# Designing a minibinder for the ATP synthase delta subunit

The target is atp16, the delta subunit of the central stalk of mitochondrial F1F0 ATP synthase, from leotiomyceta.

Target sequence: MANMITDINSVQVNISAESGDMGILSNHVPSIEQLRPGPIEIIEENGQTKKFFLAGGFAVVQPNSTLSINAVEGFPLEDFSSEAIKSQIGEAQKIAAGSGSEQDIAEAKIELEVLESLQAAMK

Starting binder sequence: SFSPFVRKAMALMVKIVSKYKRGEISKEDAIEGLQILLDALENGDESFEFTPERLEALNLSLSDIENMSDEERRFVERQETLYRLYIAKKEEQ

The two are predicted to dock like this:
């Protein structure tokens, strides 16, 4: 999913913005918010919620009360396995703490950032 | 991993928003630029070229497309990480 467009007149969207966690409602001022790795929660009028995880992206509130989540990659949170994520955290920690190249260590630290945010979102 | 075009488009999205936050371009211009890049990514437009006309529409210079900041590189790498995690899970079926 590269782009999600939601009419916020009938929903609330909770995002993990770099400025802080926030809820977007119909009267939200037009804005662009940069997202950190984290969940997006869409709360529909009927009380149902949908949760997605993004490794970053942008939330755009337009003057017509349309919210566009501009994310290149975003996936339903339920599609991830806690067990698989825990295993991959262990592998990335070994690389980040190892004696490999600076590039390999830096890449592992970025991977840990995403994995740890994903694990926290799955609680 | 992502193609060179996909990586560049992602980095430029970060750059456009950074320009907006610094007051260099309007909110409306930033939104239009993001939509142009997202449309290209969603359509898999491998013929997408950064012609002078497209650079003008994106409010970008040649220098902008030739240089990638650390912030932009990290954004791209985070996206690649999540994609790998998702694809790896799908392949375990």
């Amino acid at each position: 999913m590269a782009n999600m467009i939601t009419d916020i007149n009938s929903v609330q969207v909770n995002i993990s913005a770099e400025s802080g966690d926030m809820g977007i409602l119909s009267n939200h001022v037009p804005s662009i918010e940069q997202l950190r790795p984290g969940p997006i929660e869409i709360i529909e009028e009927n009380g149902q919620t949908k949760k997605f995880f993004l490794a970053g992206g942008f939330a755009v509130v337009q003057p017509n009360s349309t919210l566009s989540i501009n994310a290149v990659e975003g996936f339903p949170l339920e599609d991830f396995s806690s067990e698989a994520i825990k295993s991959q955290i262990g592998e990335a920690q070994k690389i980040a703490a190892g004696s490999g190249s600076e590039q390999d260590i830096a890449e592992a630290k970025i991977e840990l950032e995403v994995l740890e945010s994903l694990q926290a979102a799955m609680k | 991993s992502f193609s060179p075009f996909v990586r560049k488009a992602m980095a430029l999205m970060v750059k456009i928003v950074s320009k907006y936050k610094r007051g260099e371009i309007s909110k409306e211009d930033a939104i239009e630029g993001l939509q142009i890049l997202l449309d290209a990514l969603e359509n898999g437009d491998e013929s997408f070229e950064f012609t002078p006309e497209r650079l003008e529409a994106l409010n970008l210079s040649l220098s902008d497309i030739e240089n990638m900041s650390d912030e932009e590189r990290r954004f791209v790498e985070r996206q690649e990480t999540l994609y790998r995690l998702y694809i790896a899970k799908k392949e375990e079926q």

All structures and binding outcomes here are computed predictions, not laboratory measurements.

## Helix 5 and its neighbours

Is A30->Y + L38->M + Q79->E + Y86->F worth adopting in the binder? Initially, A30 grazes target I32, L38 rests on target N70, Q79 hydrogen-bonds to the backbone of target A55, and Y86 meets target F75, D79 and F80.

No, predicted binding declines sharply. F86 lacks the hydroxyl that bonded to target D79 and keeps only target F75, while E79 bonds to the backbone of target G56. Y30 presses on target I32 and V60, possibly crowding out binder V17 and I31, which lose I32. The starting design remains the template, the best design so far.

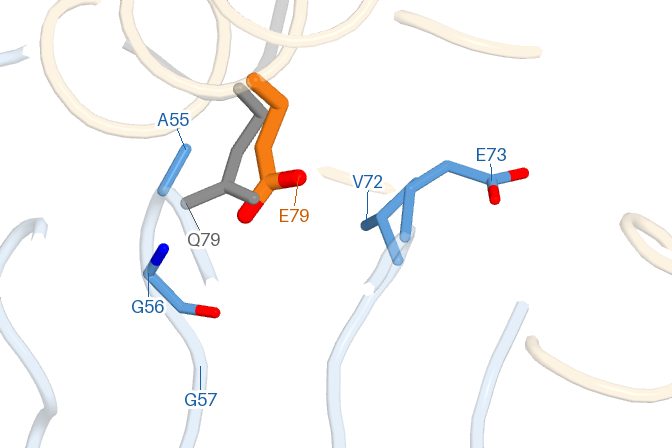
Q79->E near target A55, G56 and V72, with the old side chain gray, the new one orange and target residues blue. Dashes in these pictures mark polar contacts in a single prediction; the text goes by what most predictions agree on, which may be fewer bonds.

How does F75->L + E77->D affect complex formation? Binder F75 covers target G56, G57 and F58, while E77 touches target I110 near the similarly charged E107.

Complex formation is predicted to be strongly disfavoured. D77 keeps target I110, but L75 only brushes target Q34. Glycines leave backbone exposed, and a flat ring probably covers it better than leucine does.

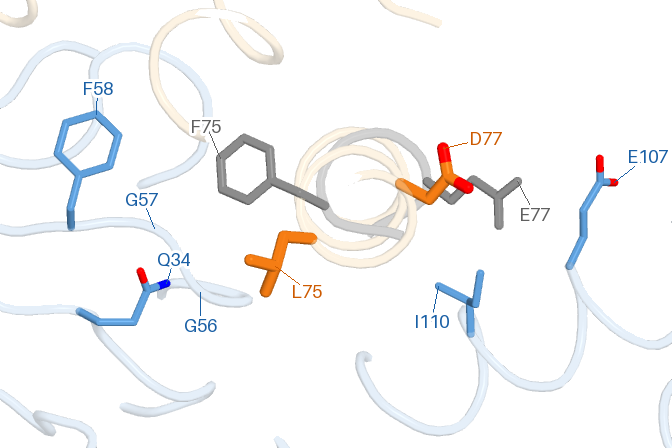
F75->L + E77->D beside target G56, G57, F58, E107 and I110.

If only improvements are worth making, does E71->K + R78->A + L82->H + K90->R qualify? Binder E71 and K90 make little or no contact. R78 salt-bridges to target E113, and L82 fills a pocket lined by target F53, L54, A55, F75, F80 and V114.

It doesn't; predicted binding goes down. A78 cannot form the bridge, and H82 loses target V114 while putting a polar ring in oily surroundings. Either could be costly.

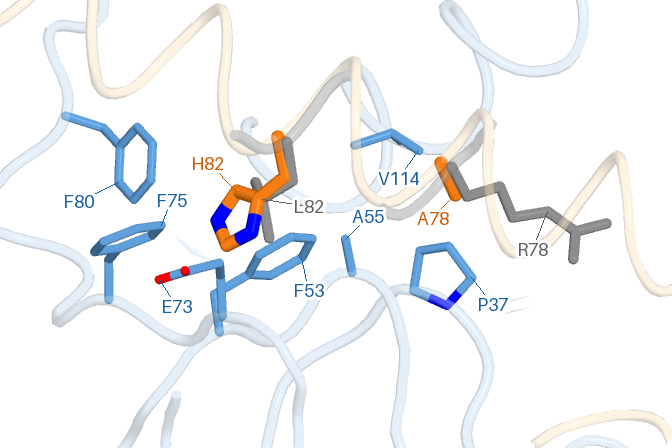
L82->H + R78->A among target P37, F53, F75, F80 and V114.

Does Y20->M + L82->I compromise recognition? Binder Y20 lies against target I32, and L82 occupies that same pocket.

Yes, predicted recognition suffers. M20 still reaches target I32, while I82 loses target L54. Isoleucine branches near the backbone and may fit less well, though losing the tyrosine could also matter.

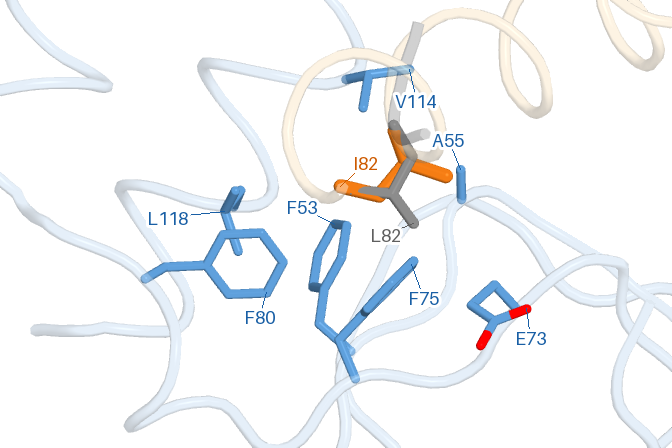
L82->I among target F53, A55, F75, F80 and V114.

Would E42->Q + Q79->N loosen the binder's grip? E42 skims target A2 and N3, and Q79 bonds to the backbone of target A55.

No, the predicted grip stays about the same. Q42 picks up target M1, and the shorter N79 gives up the backbone bond. That bond seems dispensable, unless gains such as a bridge from binder R78 to target E18 compensate.

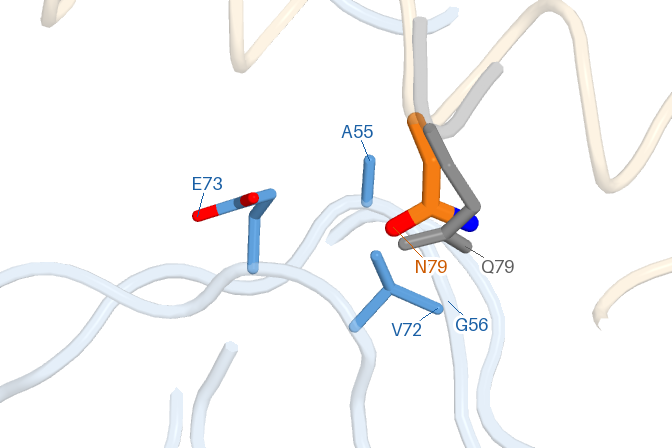
Q79->N beside target A55, G56, V72 and E73.

Is L85->R + K89->V worth keeping? Binder L85 touches target L115, and K89 leans on target F80.

Not especially; predicted binding barely changes. Both contacts survive, and R85 adds target Q88 and a salt bridge to target E111. Competition from water may limit that bridge's value.

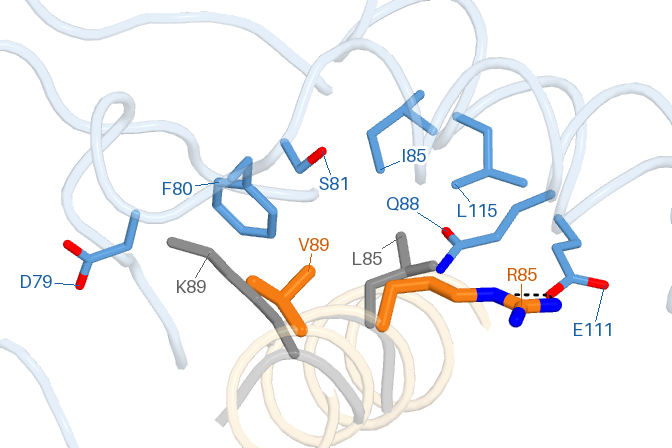
L85->R + K89->V near target F80, Q88, E111 and L115.

## The target's strands and the glycine loop

What does I31->A + Q35->T do to complex formation? Binder I31 sits on target I32 and V60, while Q35 has no lasting partner.

Complex formation is predicted to be essentially unaffected. A31 scarcely reaches the strands, and T35 stays free. Binder L34 gains target F58, perhaps offsetting the lost packing.

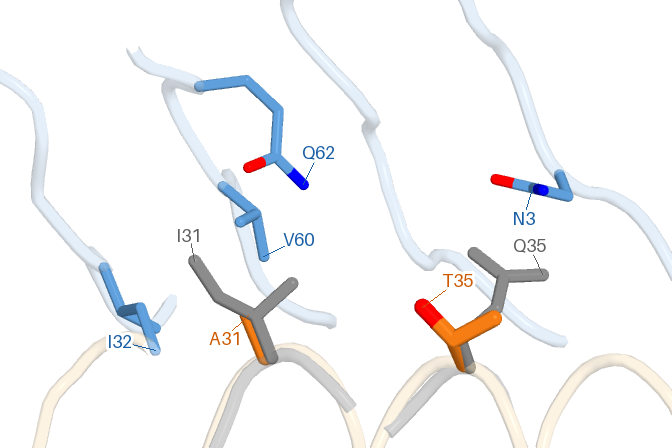
I31->A + Q35->T near target I32, V60 and Q62.

Does M13->A + V17->I + Q79->F + T81->V earn a place on a budget reserved for improvements? Binder M13 and V17 share target F58, V17 also meets target I32, Q79 bonds to target A55, and T81 contacts target E111 and V114.

It doesn't; predicted binding falls steeply. A13, I17 and V81 keep their partners, but F79 spreads over the target's A55–G57 loop, A71 and V72. Its bulk may disturb binder F75, which loses target F58, although no single substitution can be blamed.

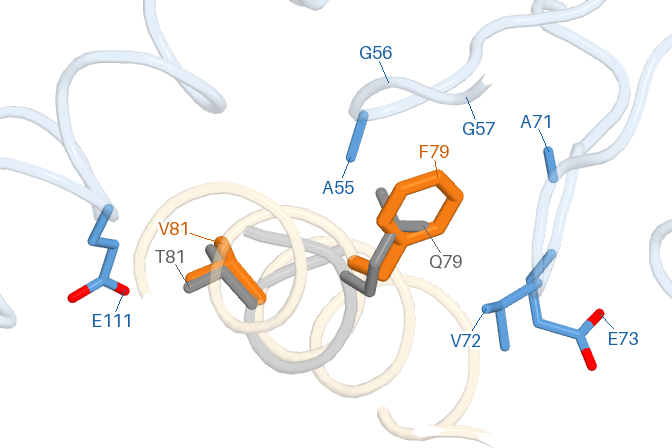
Q79->F + T81->V beside target A55, G56, G57, V72 and E111.

## The target's acidic helix

Does E42->I + E77->Q compromise recognition? Binder E42 grazes the target's N-terminus, and E77 lies on target I110 near the negative E107.

No, predicted recognition is about the same. I42 finds no stable partner, while Q77 keeps target I110 and bonds to the backbone of target E107. Removing the repulsion appears insufficient here, and the template is still the starting design.

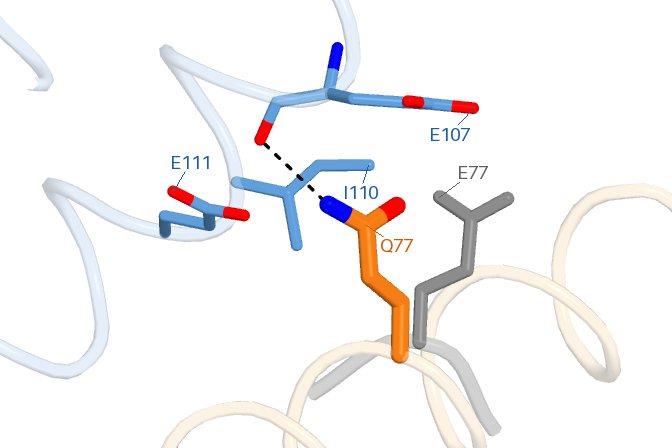
E77->Q beside target E107, I110 and E111.

Would E77->K + L85->A cost the binder its grip? E77 again starts near target E107 and I110, and L85 against target L115.

No, its grip is predicted to tighten, and both substitutions enter the template. K77 lies along target E107 and I110 and salt-bridges to target E111. A85 meets target F80, while binder T81 takes up target L115. Complementary charge plausibly helps, and the small alanine may let the helix settle.

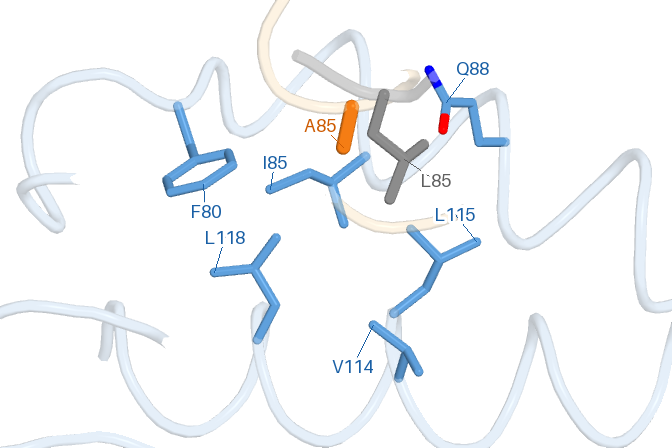
L85->A near target F80, V114, L115 and L118.

## The aromatic pocket and the surrounding rim

Is K27->Y + I31->E + Q79->N + L82->F worth adopting? Binder K27 bonds to the backbone of target P30, I31 touches target I32 and V60, Q79 bonds to the target backbone at A55 and E73, and L82 fills the pocket.

Yes, predicted binding improves, and all four join the template. Y27 spans target P30, S31, I32 and V60 and bonds to the backbone of target V61. F82 nestles among the target's phenylalanines, trading target V114 for L118. E31 and N79 make only glancing contact, so the two rings are the likelier contributors, though neither is tested alone.

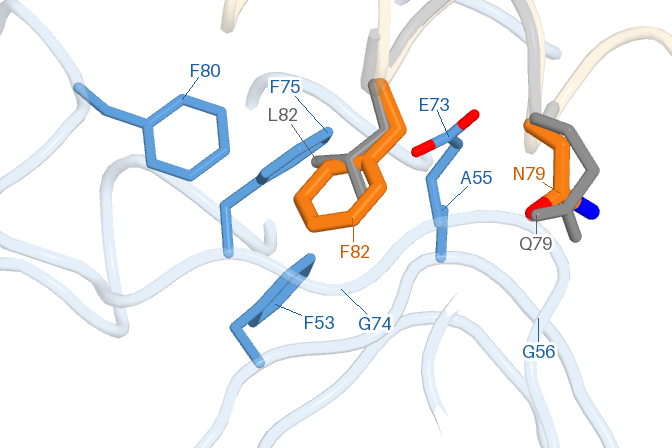
L82->F + Q79->N among target F53, A55, E73, F75 and F80.

How does Y27->D + E31->L + R78->K + E92->D affect complex formation? Binder Y27 covers the patch around target I32, which E31 only brushes. R78 bridges target E18 and E113, and E92 bonds to target S81.

Complex formation is predicted to be strongly disfavoured. K78 preserves both bridges and L31 gains target V60, but D92 loses its bond and D27 abandons nearly all the tyrosine's contacts. That last loss seems the likeliest cause.

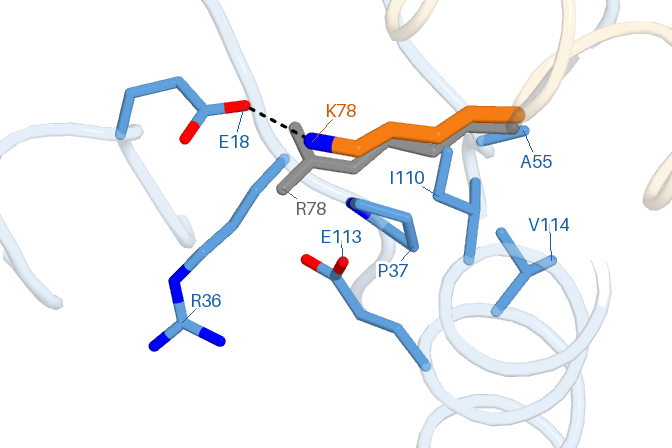
R78->K near target E18, P37, E113 and V114.

Does M10->L + L38->I + E42->Y + K89->S qualify as an improvement? Binder M10 touches target V72, L38 meets target M1 and N70, E42 meets target M1, and K89 runs along target E78–S81.

It doesn't; predicted binding is flat. L10 and I38 keep their partners, Y42 grazes target M1, and S89 moves a backbone bond from target E78 to S81. These positions appear tolerant.

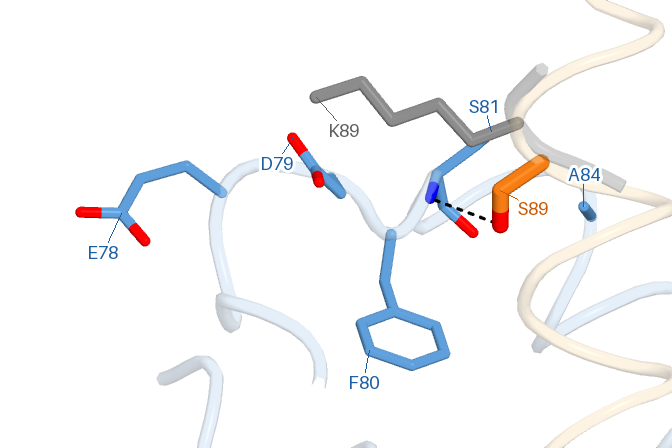
K89->S beside target E78, D79, F80 and S81.

Does E31->I + K77->R + N79->Q + A85->L compromise recognition? Binder E31 and N79 touch the target lightly, K77 bridges to target E111, and A85 meets target F80.

Yes, predicted recognition weakens, even though I31, Q79 and L85 recover their original contacts. R77 bridges to target E107 instead of E111, and L85 leaves target F80. This suggests that the lysine and alanine together seat the helix better.

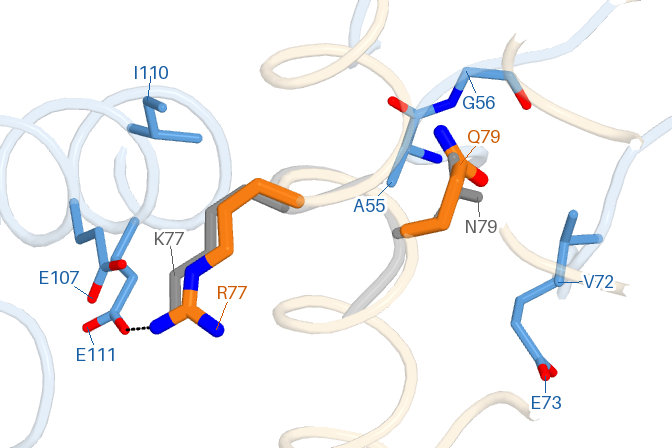
K77->R + N79->Q near target A55, V72, E107, I110 and E111.

Would L38->A + Y83->E loosen the grip? Binder L38 rests on target M1 and N70, and Y83 on target F75.

No, the predicted grip is about the same. A38 hardly reaches its former partners, and E83 sits near the negative target E73. The contacts don't explain why this costs so little.

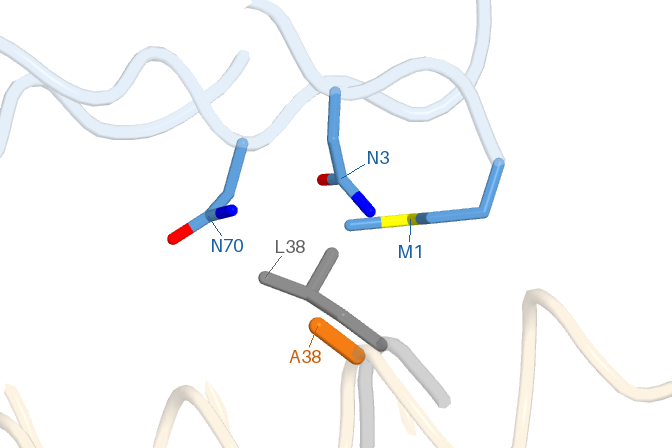
L38->A near target M1, N3 and N70.

Is A30->Q + A85->D worth keeping? Binder A30 skims target I32, and A85 sits against target F80.

No, predicted binding declines sharply. D85 lies near target E111, where repulsion is likely. Q30 presses on target I32 and may displace its neighbours, since binder Y20 loses its hydrogen bond to that residue and Y27 its packing there.

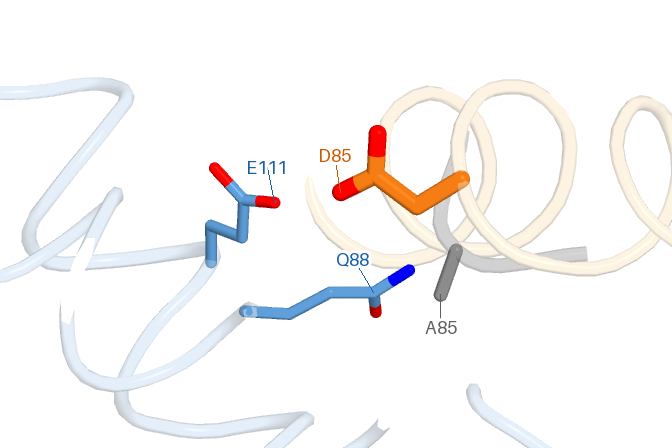
A85->D near target Q88 and E111, with the old binder laid onto the new pose.

## The whole interface

The best design carries K27->Y + I31->E + E77->K + Q79->N + L82->F + L85->A, from the tenth and eleventh rounds, and is predicted to bind far better than the start.

Final binder sequence: SFSPFVRKAMALMVKIVSKYKRGEISYEDAEEGLQILLDALENGDESFEFTPERLEALNLSLSDIENMSDEERRFVKRNETFYRAYIAKKEEQ

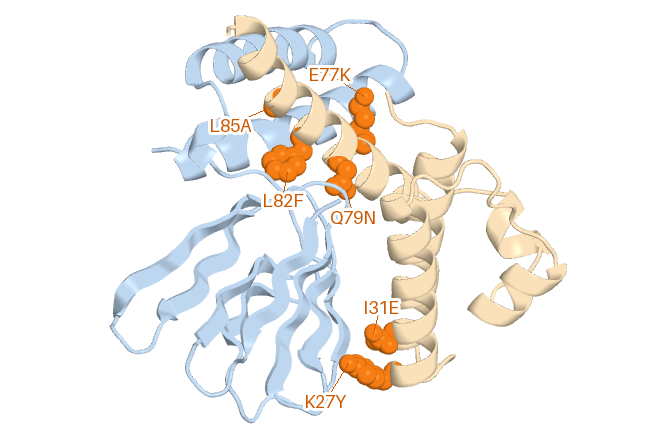
The final complex, with the target pale blue, the binder pale orange and side chains that differ from the start as orange spheres.

Every round combines substitutions, so preferences at single positions are inferences. The predictions favour three aromatic anchors on the binder: F82 in the hydrophobic pocket, F75 over the glycine loop, and Y27 on the strands, supported by Y20. They also favour positive charges facing the target's glutamates, specifically binder K77 and R78, along with a small A85 and with Y86 against target F75, D79 and F80.

Binder positions 10, 31, 38, 42, 83 and 89 look adaptable, and 79 accepts either glutamine or asparagine. The predictions argue against enlarging A30, placing acid or a bulky ring at 79, putting acid at 27, 77 or 85, using histidine or isoleucine at 82, and giving up the ring at 75.